Target, the type I-E CRISPR-associated protein Cse2/CasB from Atopobiaceae (possibly one domain of it): MSIREVSRAVSRCVDSKVGTLQSGYLAGRASSRASLARLRRLDTAGEASWMSVGEELFADLPDFELGEETEHKELESVRATLQLYAILQQSRKNPVAMFPTSSGNTGSFGNACRLYVAASNGEGAPGVKRRLSSIEAATDFTGAMVGVRSLVRLIRTAKVKTPIQLDFGQFASDLFEIQFEDTRGDVFMRWARDYYKANPNQDGQDAKAERS

Starting binder, a 67-residue minibinder: DRFREEYEALIKRAYRYLKYLLDRGTKDMSPEERKRRLEEFFRQFARFEKYMLRRFEERRREEKRRR

Predicted complex (target, then binder):
């Protein structure tokens, strides 16, 4: 199995898990709310904390027999992404997860950062740029995730009528791929490409400012 | 059966991953502290195994009632 094939399987796995969590949470199920609360706290955890969400995390995982190191990168990306979903969904009554559709998907992490900056009328740009730089400069996955979680918390604060949504399947495949030297740069390039897309309001404001 | 296979697959993946985290997290610890952490891990994992077995057995009973 190639990195890309595993990455696609990780994406499908996370879409299924997030779909189940979001459906239960929006339906008001107490068990789903409890699961999300436990997922939000995983970053302080030893093994016991991981066991507390074990059904959500370990059920129906792809098993490619790829060796222990690759398997752990797979599980790290699934775990991290379920936590990011739980963070973004906290205290919201509307869905925050976007799923693949025939119409194309703008739910990338880079695009979510762009939408946050647009919602802040540009004032959020320095904080986003600092965090994206910190993620790329990180020497291991644990360090990168400090910045990723920080950005997701920031995106959560956007002052918008409808929540900024993320494609968590795509996010999981991105987080899997950043753990490999061969694919890491491509992920950061895709995030930057989407982050630096022109916004109609932002382009108009920038052009106007340059003329003044 | 299907529920037994699902349970065993879940436990296999959970053990491999959580043991990896334990080994990584205890790499620089003294032999005595590592031993304490390993003993605690097996106690906690045994509770997790029992909990998950009960969850899968409940799902099996639920499915039989709908038949």
């Amino acid at each position: 199995m190639s990195i890309r094939e595993v990455s696609r399987a990780v994406s499908r796995c996370v879409d299924s898990k997030v779909g189940t969590l979001q459906s239960g949470y929006l339906a008001g199920r107490a068990s789903s709310r409890a699961s999300l609360a436990r997922l939000r706290r995983l970053d302080t955890a030893g093994e016991a904390s991981w066991m507390s969400v074990g059904e959500e995390l370990f059920a129906d995982l792809p098993d490619f027999e790829l060796g222990e190191e690759t398997e752990h990168k797979e599980l790290e990306s699934v775990r991290a992404t379920l936590q990011l979903y739980a963070i973004l969904q906290q205290s919201r009554k509307n869905p925050v997860a976007m799923f693949p559709t025939s119409s194309g998907n703008t739910g990338s992490f880079g695009n979510a950062c762009r939408l946050y900056v647009a919602a802040s009328n540009g004032e959020g740009a320095p904080g986003v740029k600092r965090r994206l730089s910190s993620i790329e400069a990180a020497t291991d996955f644990t360090g990168a995730m400090v910045g990723v979680r920080s950005l997701v918390r920031l995106i959560r604060t956007a002052k918008v009528k409808t929540p900024i949504q993320l494609d968590f399947g795509q996010f999981a495949s991105d987080l899997f791929e950043i753990q490999f030297e061969d694919t890491r740069g491509d992920v950061f390039m895709r995030w930057a490409r989407d982050y630096y897309k022109a916004n109609p309001n932002q382009d108009g404001q920038d052009a106007k400012a340059e003329r003044s | 059966d299907r529920f037994r296979e699902e349970y065993e697959a879940l436990i296999k993946r959970a053990y491999r991953y959580l043991k990896y985290l334990l080994d990584r997290g205890t790499k620089d610890m003294s032999p005595e502290e590592r031993k304490r952490r390993l003993e605690e891990f097996f106690r906690q994992f045994a509770r997790f195994e029992k909990y998950m077995l009960r969850r899968f057995e409940e799902r099996r009973r639920e499915e039989k009632r709908r038949r």

The site is mostly helical. The target presents a hydrophobic patch of Trp50, Met51, Leu57, Phe58 and Leu75, with acidic residues such as Glu47, Glu55, Glu71 and Glu76 around it. The binder meets it with two helices, the first carrying positions 10 to 25 and the second 37 to 55. All structures and outcomes here are computed predictions, not laboratory measurements. Each variant is built on the incumbent, the best design so far, and compared with it.

Leu22→Lys changes a first-helix residue that rests against target Glu47 and shares a backbone hydrogen bond with it. The predicted binding outlook is positive, and this variant becomes the incumbent. Lys22 keeps those contacts and adds a salt bridge to Glu47, while binder Arg37 gives up its own. Lysine probably suits this acidic edge better than leucine does.

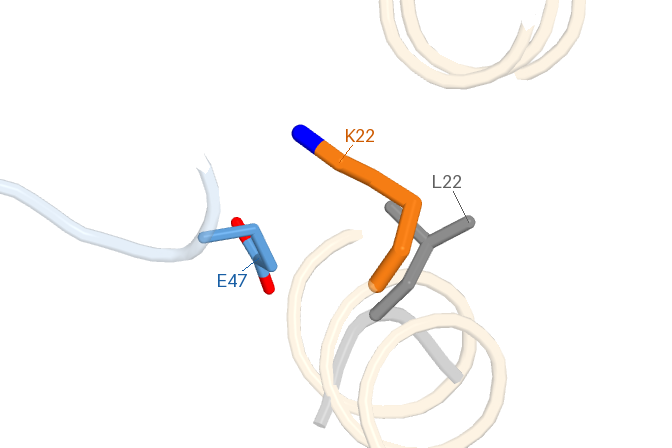
Leu22→Lys beside target Glu47, with the old side chain gray, the new one orange and target residues blue. These views use one predicted model apiece and draw its polar contacts as dashes; only those that persist from model to model count as bonds in the text.

Leu10→Tyr/Gln44→His/Arg55→Lys alters contacts with target Phe58 and Ala59, Met51, and Glu55, respectively. The expectation is much weaker binding, so the incumbent stays. The variant has no reliable modelled placement on the target, which leaves no contacts to show which substitution is responsible.

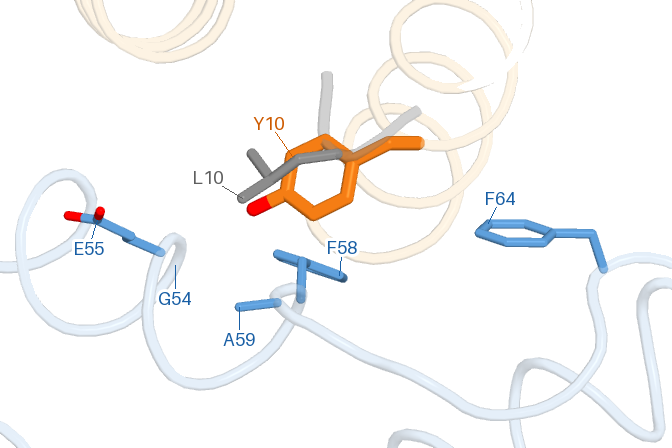
Leu10→Tyr near target Glu55, Phe58 and Ala59.

In Arg16→Lys/Leu18→Asp/Phe45→Ile, the old arginine pairs with target Glu71, the leucine lies on Trp50, Met51 and Phe58, and the phenylalanine meets Met51. With these substitutions, the binder's hold is predicted to loosen sharply, and they are dropped. No convincing complex emerges. Asp18 is a plausible culprit, since burying a charge in a hydrophobic patch is costly, but it is not tested alone.

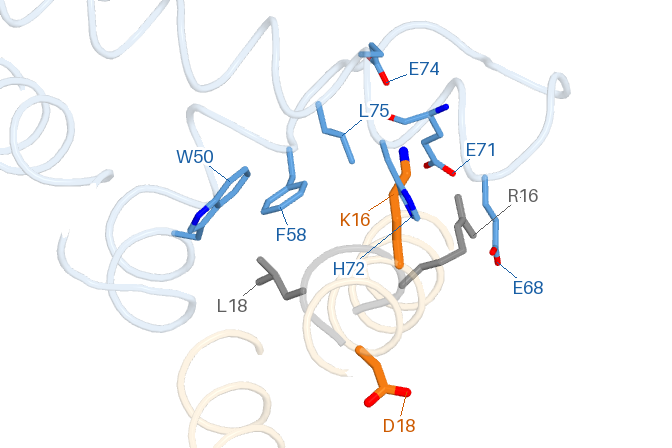
Leu18→Asp and Arg16→Lys laid onto the earlier design's pose, near target Trp50, Phe58 and Glu71.

Leu10→Ile/Arg13→Tyr/Phe45→Tyr revisits the residues on target Phe58, Ala59 and Met51. It also replaces an arginine that touches target Leu61, hydrogen-bonds to the Pro62 backbone and pairs with Glu71. The computed outlook is negative, and the incumbent stands. Ile10 and Tyr45 keep their predecessors' partners. Tyr13 lies against Leu61 and Glu71 and hydrogen-bonds to Asp63, but the salt bridge and backbone bond are gone. Losing a positive charge beside these acids may outweigh gains elsewhere, such as binder Arg59 pairing with target Glu55.

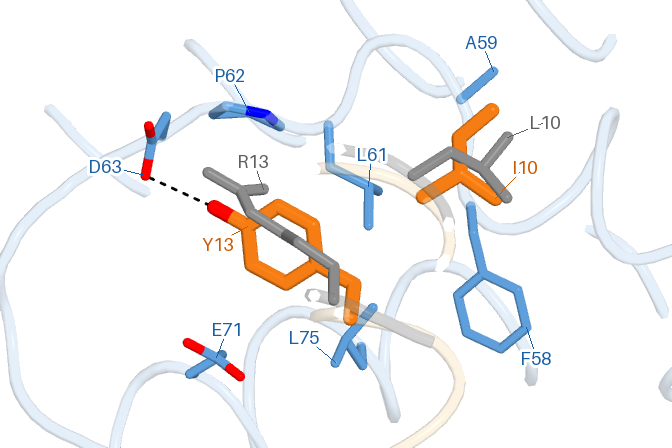
Arg13→Tyr and Leu10→Ile near target Phe58, Leu61, Asp63 and Glu71.

Ala14→Ser/Phe45→Met/Arg55→Leu changes residues that meet target Phe58, Met51 and Glu55, in that order. Binding is expected to weaken greatly, and nothing is kept. The binder's position becomes too uncertain to read. A hydroxyl against Phe58 or the removal of the charge facing Glu55 could each contribute.

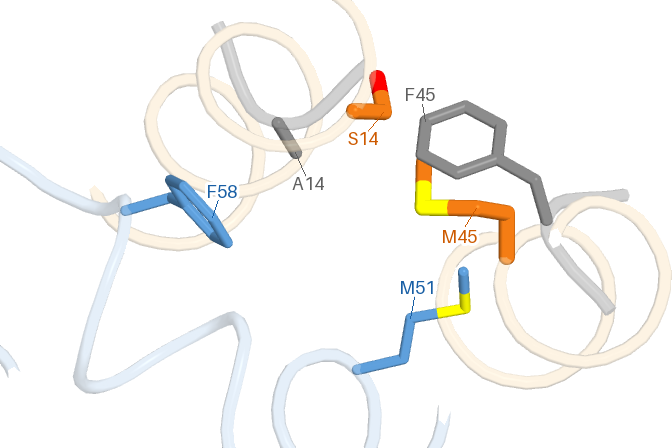
Phe45→Met and Ala14→Ser laid onto the earlier design's pose, beside target Met51 and Phe58.

Leu10→Gln/Leu18→Ile/Phe48→Met acts on the two leucines flanking target Phe58 and on a second-helix ring over Met51 and Gly54. Given these changes, the modelled hold loosens, and the incumbent remains. Gln10 touches only Ala59, while Ile18 and Met48 keep the old partners and Ile18 also reaches Glu47. The salt bridge to Glu47 passes from binder Lys22 back to Arg37. Reduced hydrophobic cover on Phe58 is one possible cause.

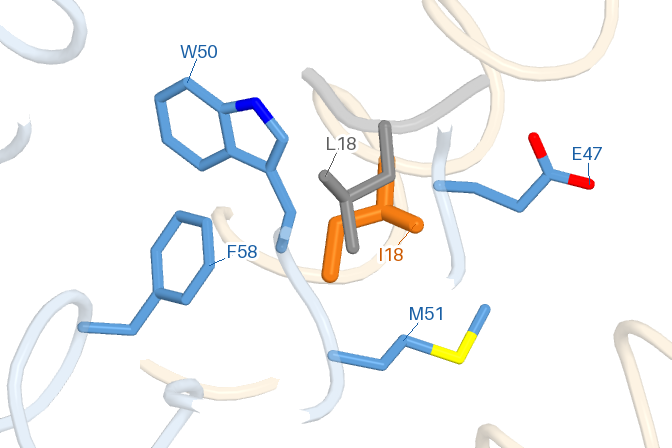
Leu18→Ile among target Glu47, Trp50, Met51 and Phe58.

Tyr17→Phe removes the hydroxyl from a ring that sits among target Trp50, Phe58, His72, Leu75 and Glu76 and hydrogen-bonds to Glu76. Its predicted effect on binding is negative, so the tyrosine stays. Phe17 has the same neighbours but no hydrogen bond, which suggests that the bond is useful in this incumbent.

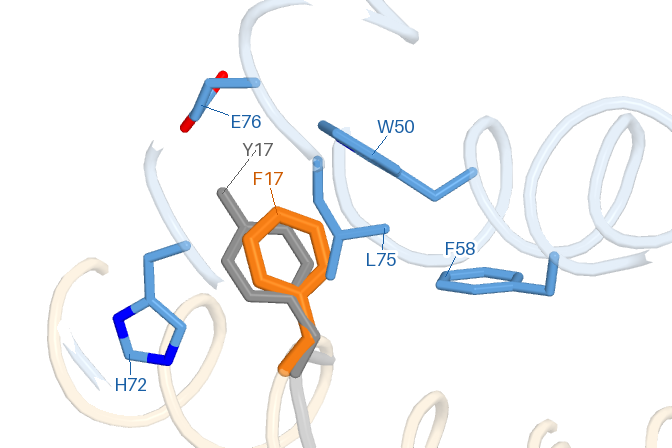
Tyr17→Phe among target Trp50, Phe58, His72, Leu75 and Glu76.

Leu10→Phe enlarges the residue resting on target Phe58 and Ala59. The forecast is weaker binding, and leucine is retained. The ring finds no new partner, and binder Lys22 loses its backbone hydrogen bond to target Glu47. The extra bulk may shift the helix, though the contacts offer little explanation.

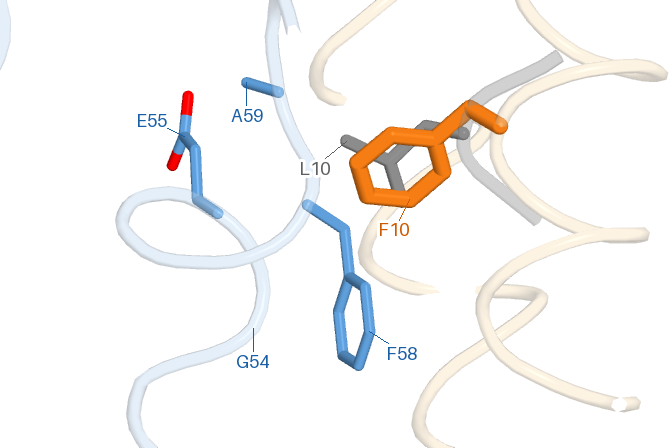
Leu10→Phe near target Gly54, Glu55, Phe58 and Ala59.

Ala14→Tyr puts a large ring in place of a methyl group that touches target Phe58. With it, the hold is predicted to loosen severely, and it is discarded. Tyr14 reaches Met51, Gly54 and Phe58 and hydrogen-bonds to the Trp50 and Met51 backbone. However, binder Leu18 comes off Phe58 and Leu10 comes off Ala59. The ring seems to act as a wedge, making its own contacts at its neighbours' expense.

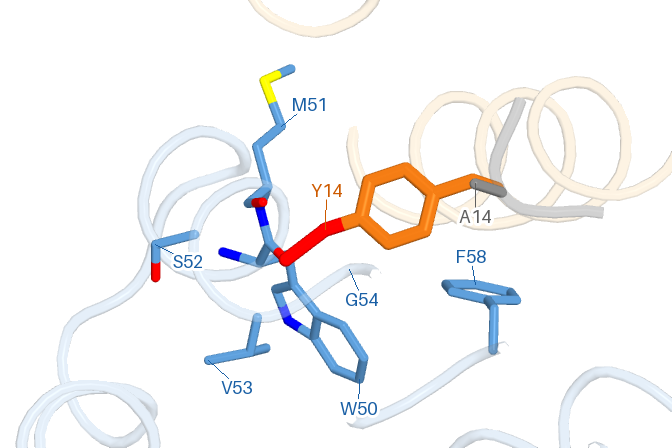
Ala14→Tyr beside target Trp50, Met51, Gly54 and Phe58.

Leu18→Phe/Gly25→Ser/Gln44→His changes the leucine on target Trp50, Met51 and Phe58, a glycine with no lasting contact, and the glutamine on Met51. The computed outlook is positive, and this becomes the incumbent. Phe18 keeps the leucine's partners, Ser25 meets Trp50, and His44 spans Glu47, Ala48 and Met51. Binder Arg13 gains Phe58 and Asp63, and Tyr17 trades Trp50 for Leu57. Fuller coverage of the hydrophobic patch is a likely reason, but no substitution can take the credit alone.

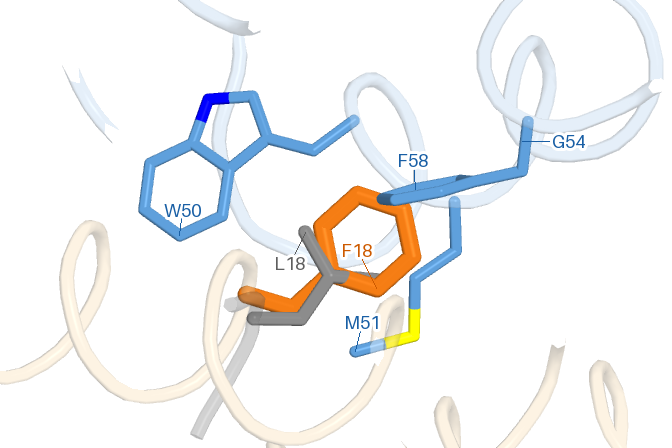
Leu18→Phe against target Trp50, Met51 and Phe58.

Tyr17→Phe/Lys19→Arg/Lys22→Phe starts from a tyrosine that now hydrogen-bonds to target Glu76 and Arg79. Lys19 makes no regular contact, and Lys22 now only grazes Glu47 and Trp50. Binding is expected to strengthen, and the variant takes over as incumbent. Phe17 gives up the hydrogen bonds but adds His72 to its neighbours, Arg19 stays clear of the target, and Phe22 settles on Glu47 and Trp50. Since Tyr17→Phe alone was unfavorable earlier, the gain may come from the ring at 22, or the altered surroundings may now suit Phe17.

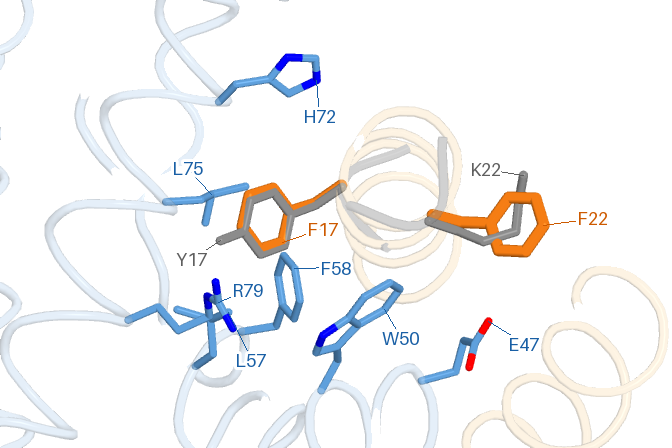
Tyr17→Phe and Lys22→Phe near target Glu47, Trp50, Phe58 and His72.

In Arg24→Lys/His44→Lys/Met52→Ile, the old arginine pairs with target Glu76 close to Arg79, the histidine covers Glu47, Ala48 and Met51, and the methionine leans on Glu55. Once these are in place, the modelled hold is far looser, so the incumbent stays. Lys24 loses touch with the target, Lys44 keeps only Ala48, and Ile52 remains on Glu55. Binder Phe17 also slips from Leu57, Glu76 and Arg79 toward Trp50. Positive charge alone apparently cannot replace the shapes of arginine and histidine here.

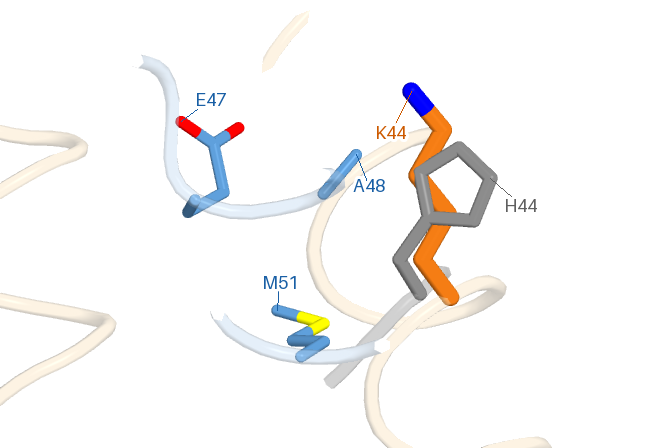
His44→Lys near target Glu47, Ala48 and Met51.

Leu21→Asp replaces a first-helix residue lying against target Trp50. The predicted outlook is strongly negative, and the leucine is kept. Asp21 hydrogen-bonds to His72 but leaves Trp50 and sits near the negative charge of Glu76. Binder Phe22 loses Trp50 as well. Charge repulsion and the uncovered tryptophan probably both contribute.

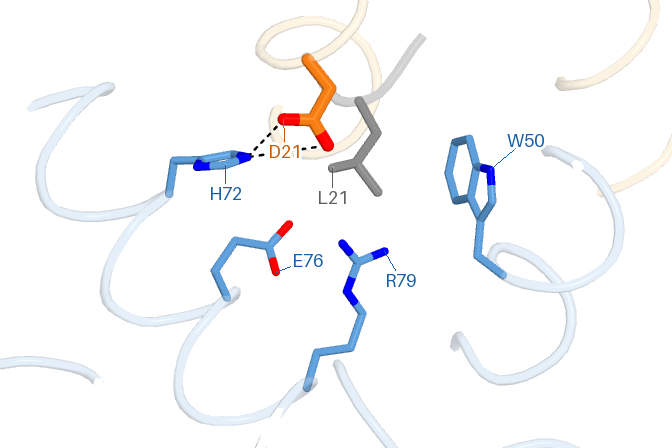
Leu21→Asp among target Trp50, His72, Glu76 and Arg79.

Arg16→Lys/Ser25→Ala/Phe48→Pro changes the binder's contacts with target Glu71, Trp50 and Gly54, respectively. The expectation is a steep fall in binding, and the variant is set aside. It has no dependable docked arrangement. Proline may disrupt the second helix, although Arg16→Lys also appeared in an earlier variant that could not be placed and cannot be cleared.

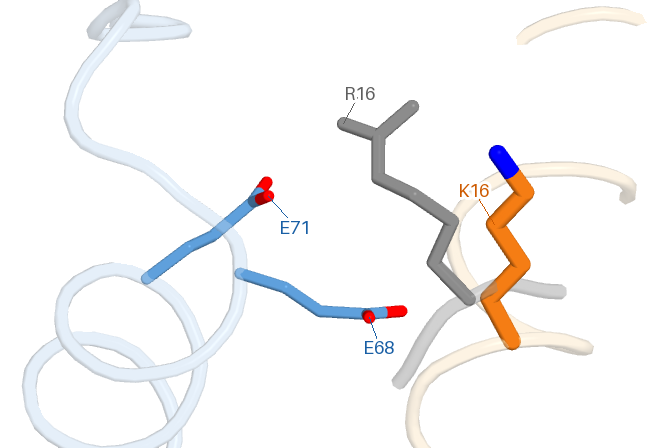
Arg16→Lys near target Glu68 and Glu71.

Phe17→Tyr/Asp28→Gly/Tyr51→Glu alters the ring between target Phe58 and Glu76, a loop residue off the interface, and a tyrosine that rests on and hydrogen-bonds to Glu55. With these present, the hold is predicted to loosen, leaving the incumbent in place. Tyr17 regains its hydrogen bonds to Glu76 and Arg79, Gly28 stays away from the target, and Glu51 loses contact. Swapping a partner of target Glu55 for another acid may explain the decline, so this does not show that tyrosine is poorer at 17.

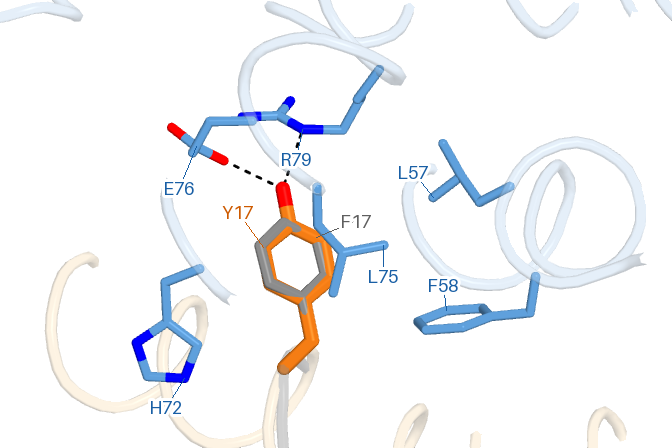
Phe17→Tyr among target Leu57, Phe58, His72, Leu75, Glu76 and Arg79.

The best design overall carries Tyr17→Phe/Leu18→Phe/Lys19→Arg/Leu22→Phe/Gly25→Ser/Gln44→His. It is predicted to bind far better than the starting design, and its interface is modelled with confidence.

Final binder: DRFREEYEALIKRAYRFFRYLFDRSTKDMSPEERKRRLEEFFRHFARFEKYMLRRFEERRREEKRRR

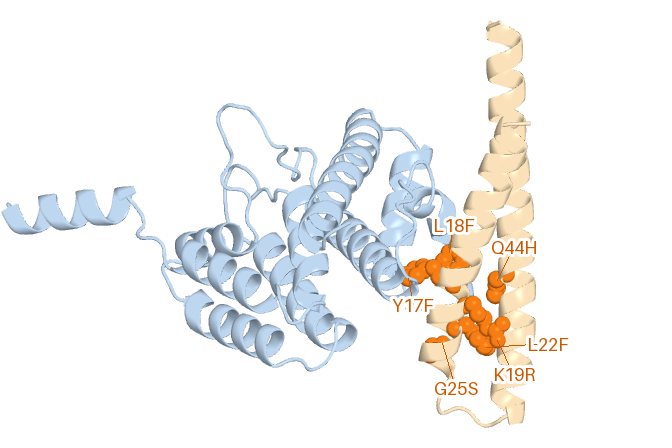
The whole final complex, with the target pale blue, the binder pale orange and side chains that differ from the start as orange spheres.

The predictions favor close hydrophobic cover of target Trp50, Met51 and Phe58. On the binder, that means leucine at 10 and 21, a small alanine at 14 and an aromatic ring at 17, where the choice of tyrosine or phenylalanine remains open. The best design adds Phe18, Phe22, Ser25 and His44, each introduced only in combination, and keeps Phe41, Phe45 and Phe48. Around the acidic rim, the predictions favor keeping binder Arg13 and Arg16 at target Glu71, Arg24 at Glu76, Arg37 at Glu47, and Tyr51 and Arg55 at Glu55, though none is tested alone. They argue most directly against aromatic bulk at 10 or 14 and an acid at 21. More tentatively, they argue against acids at 18 or 51, proline in the second helix, and lysine in place of interface arginines.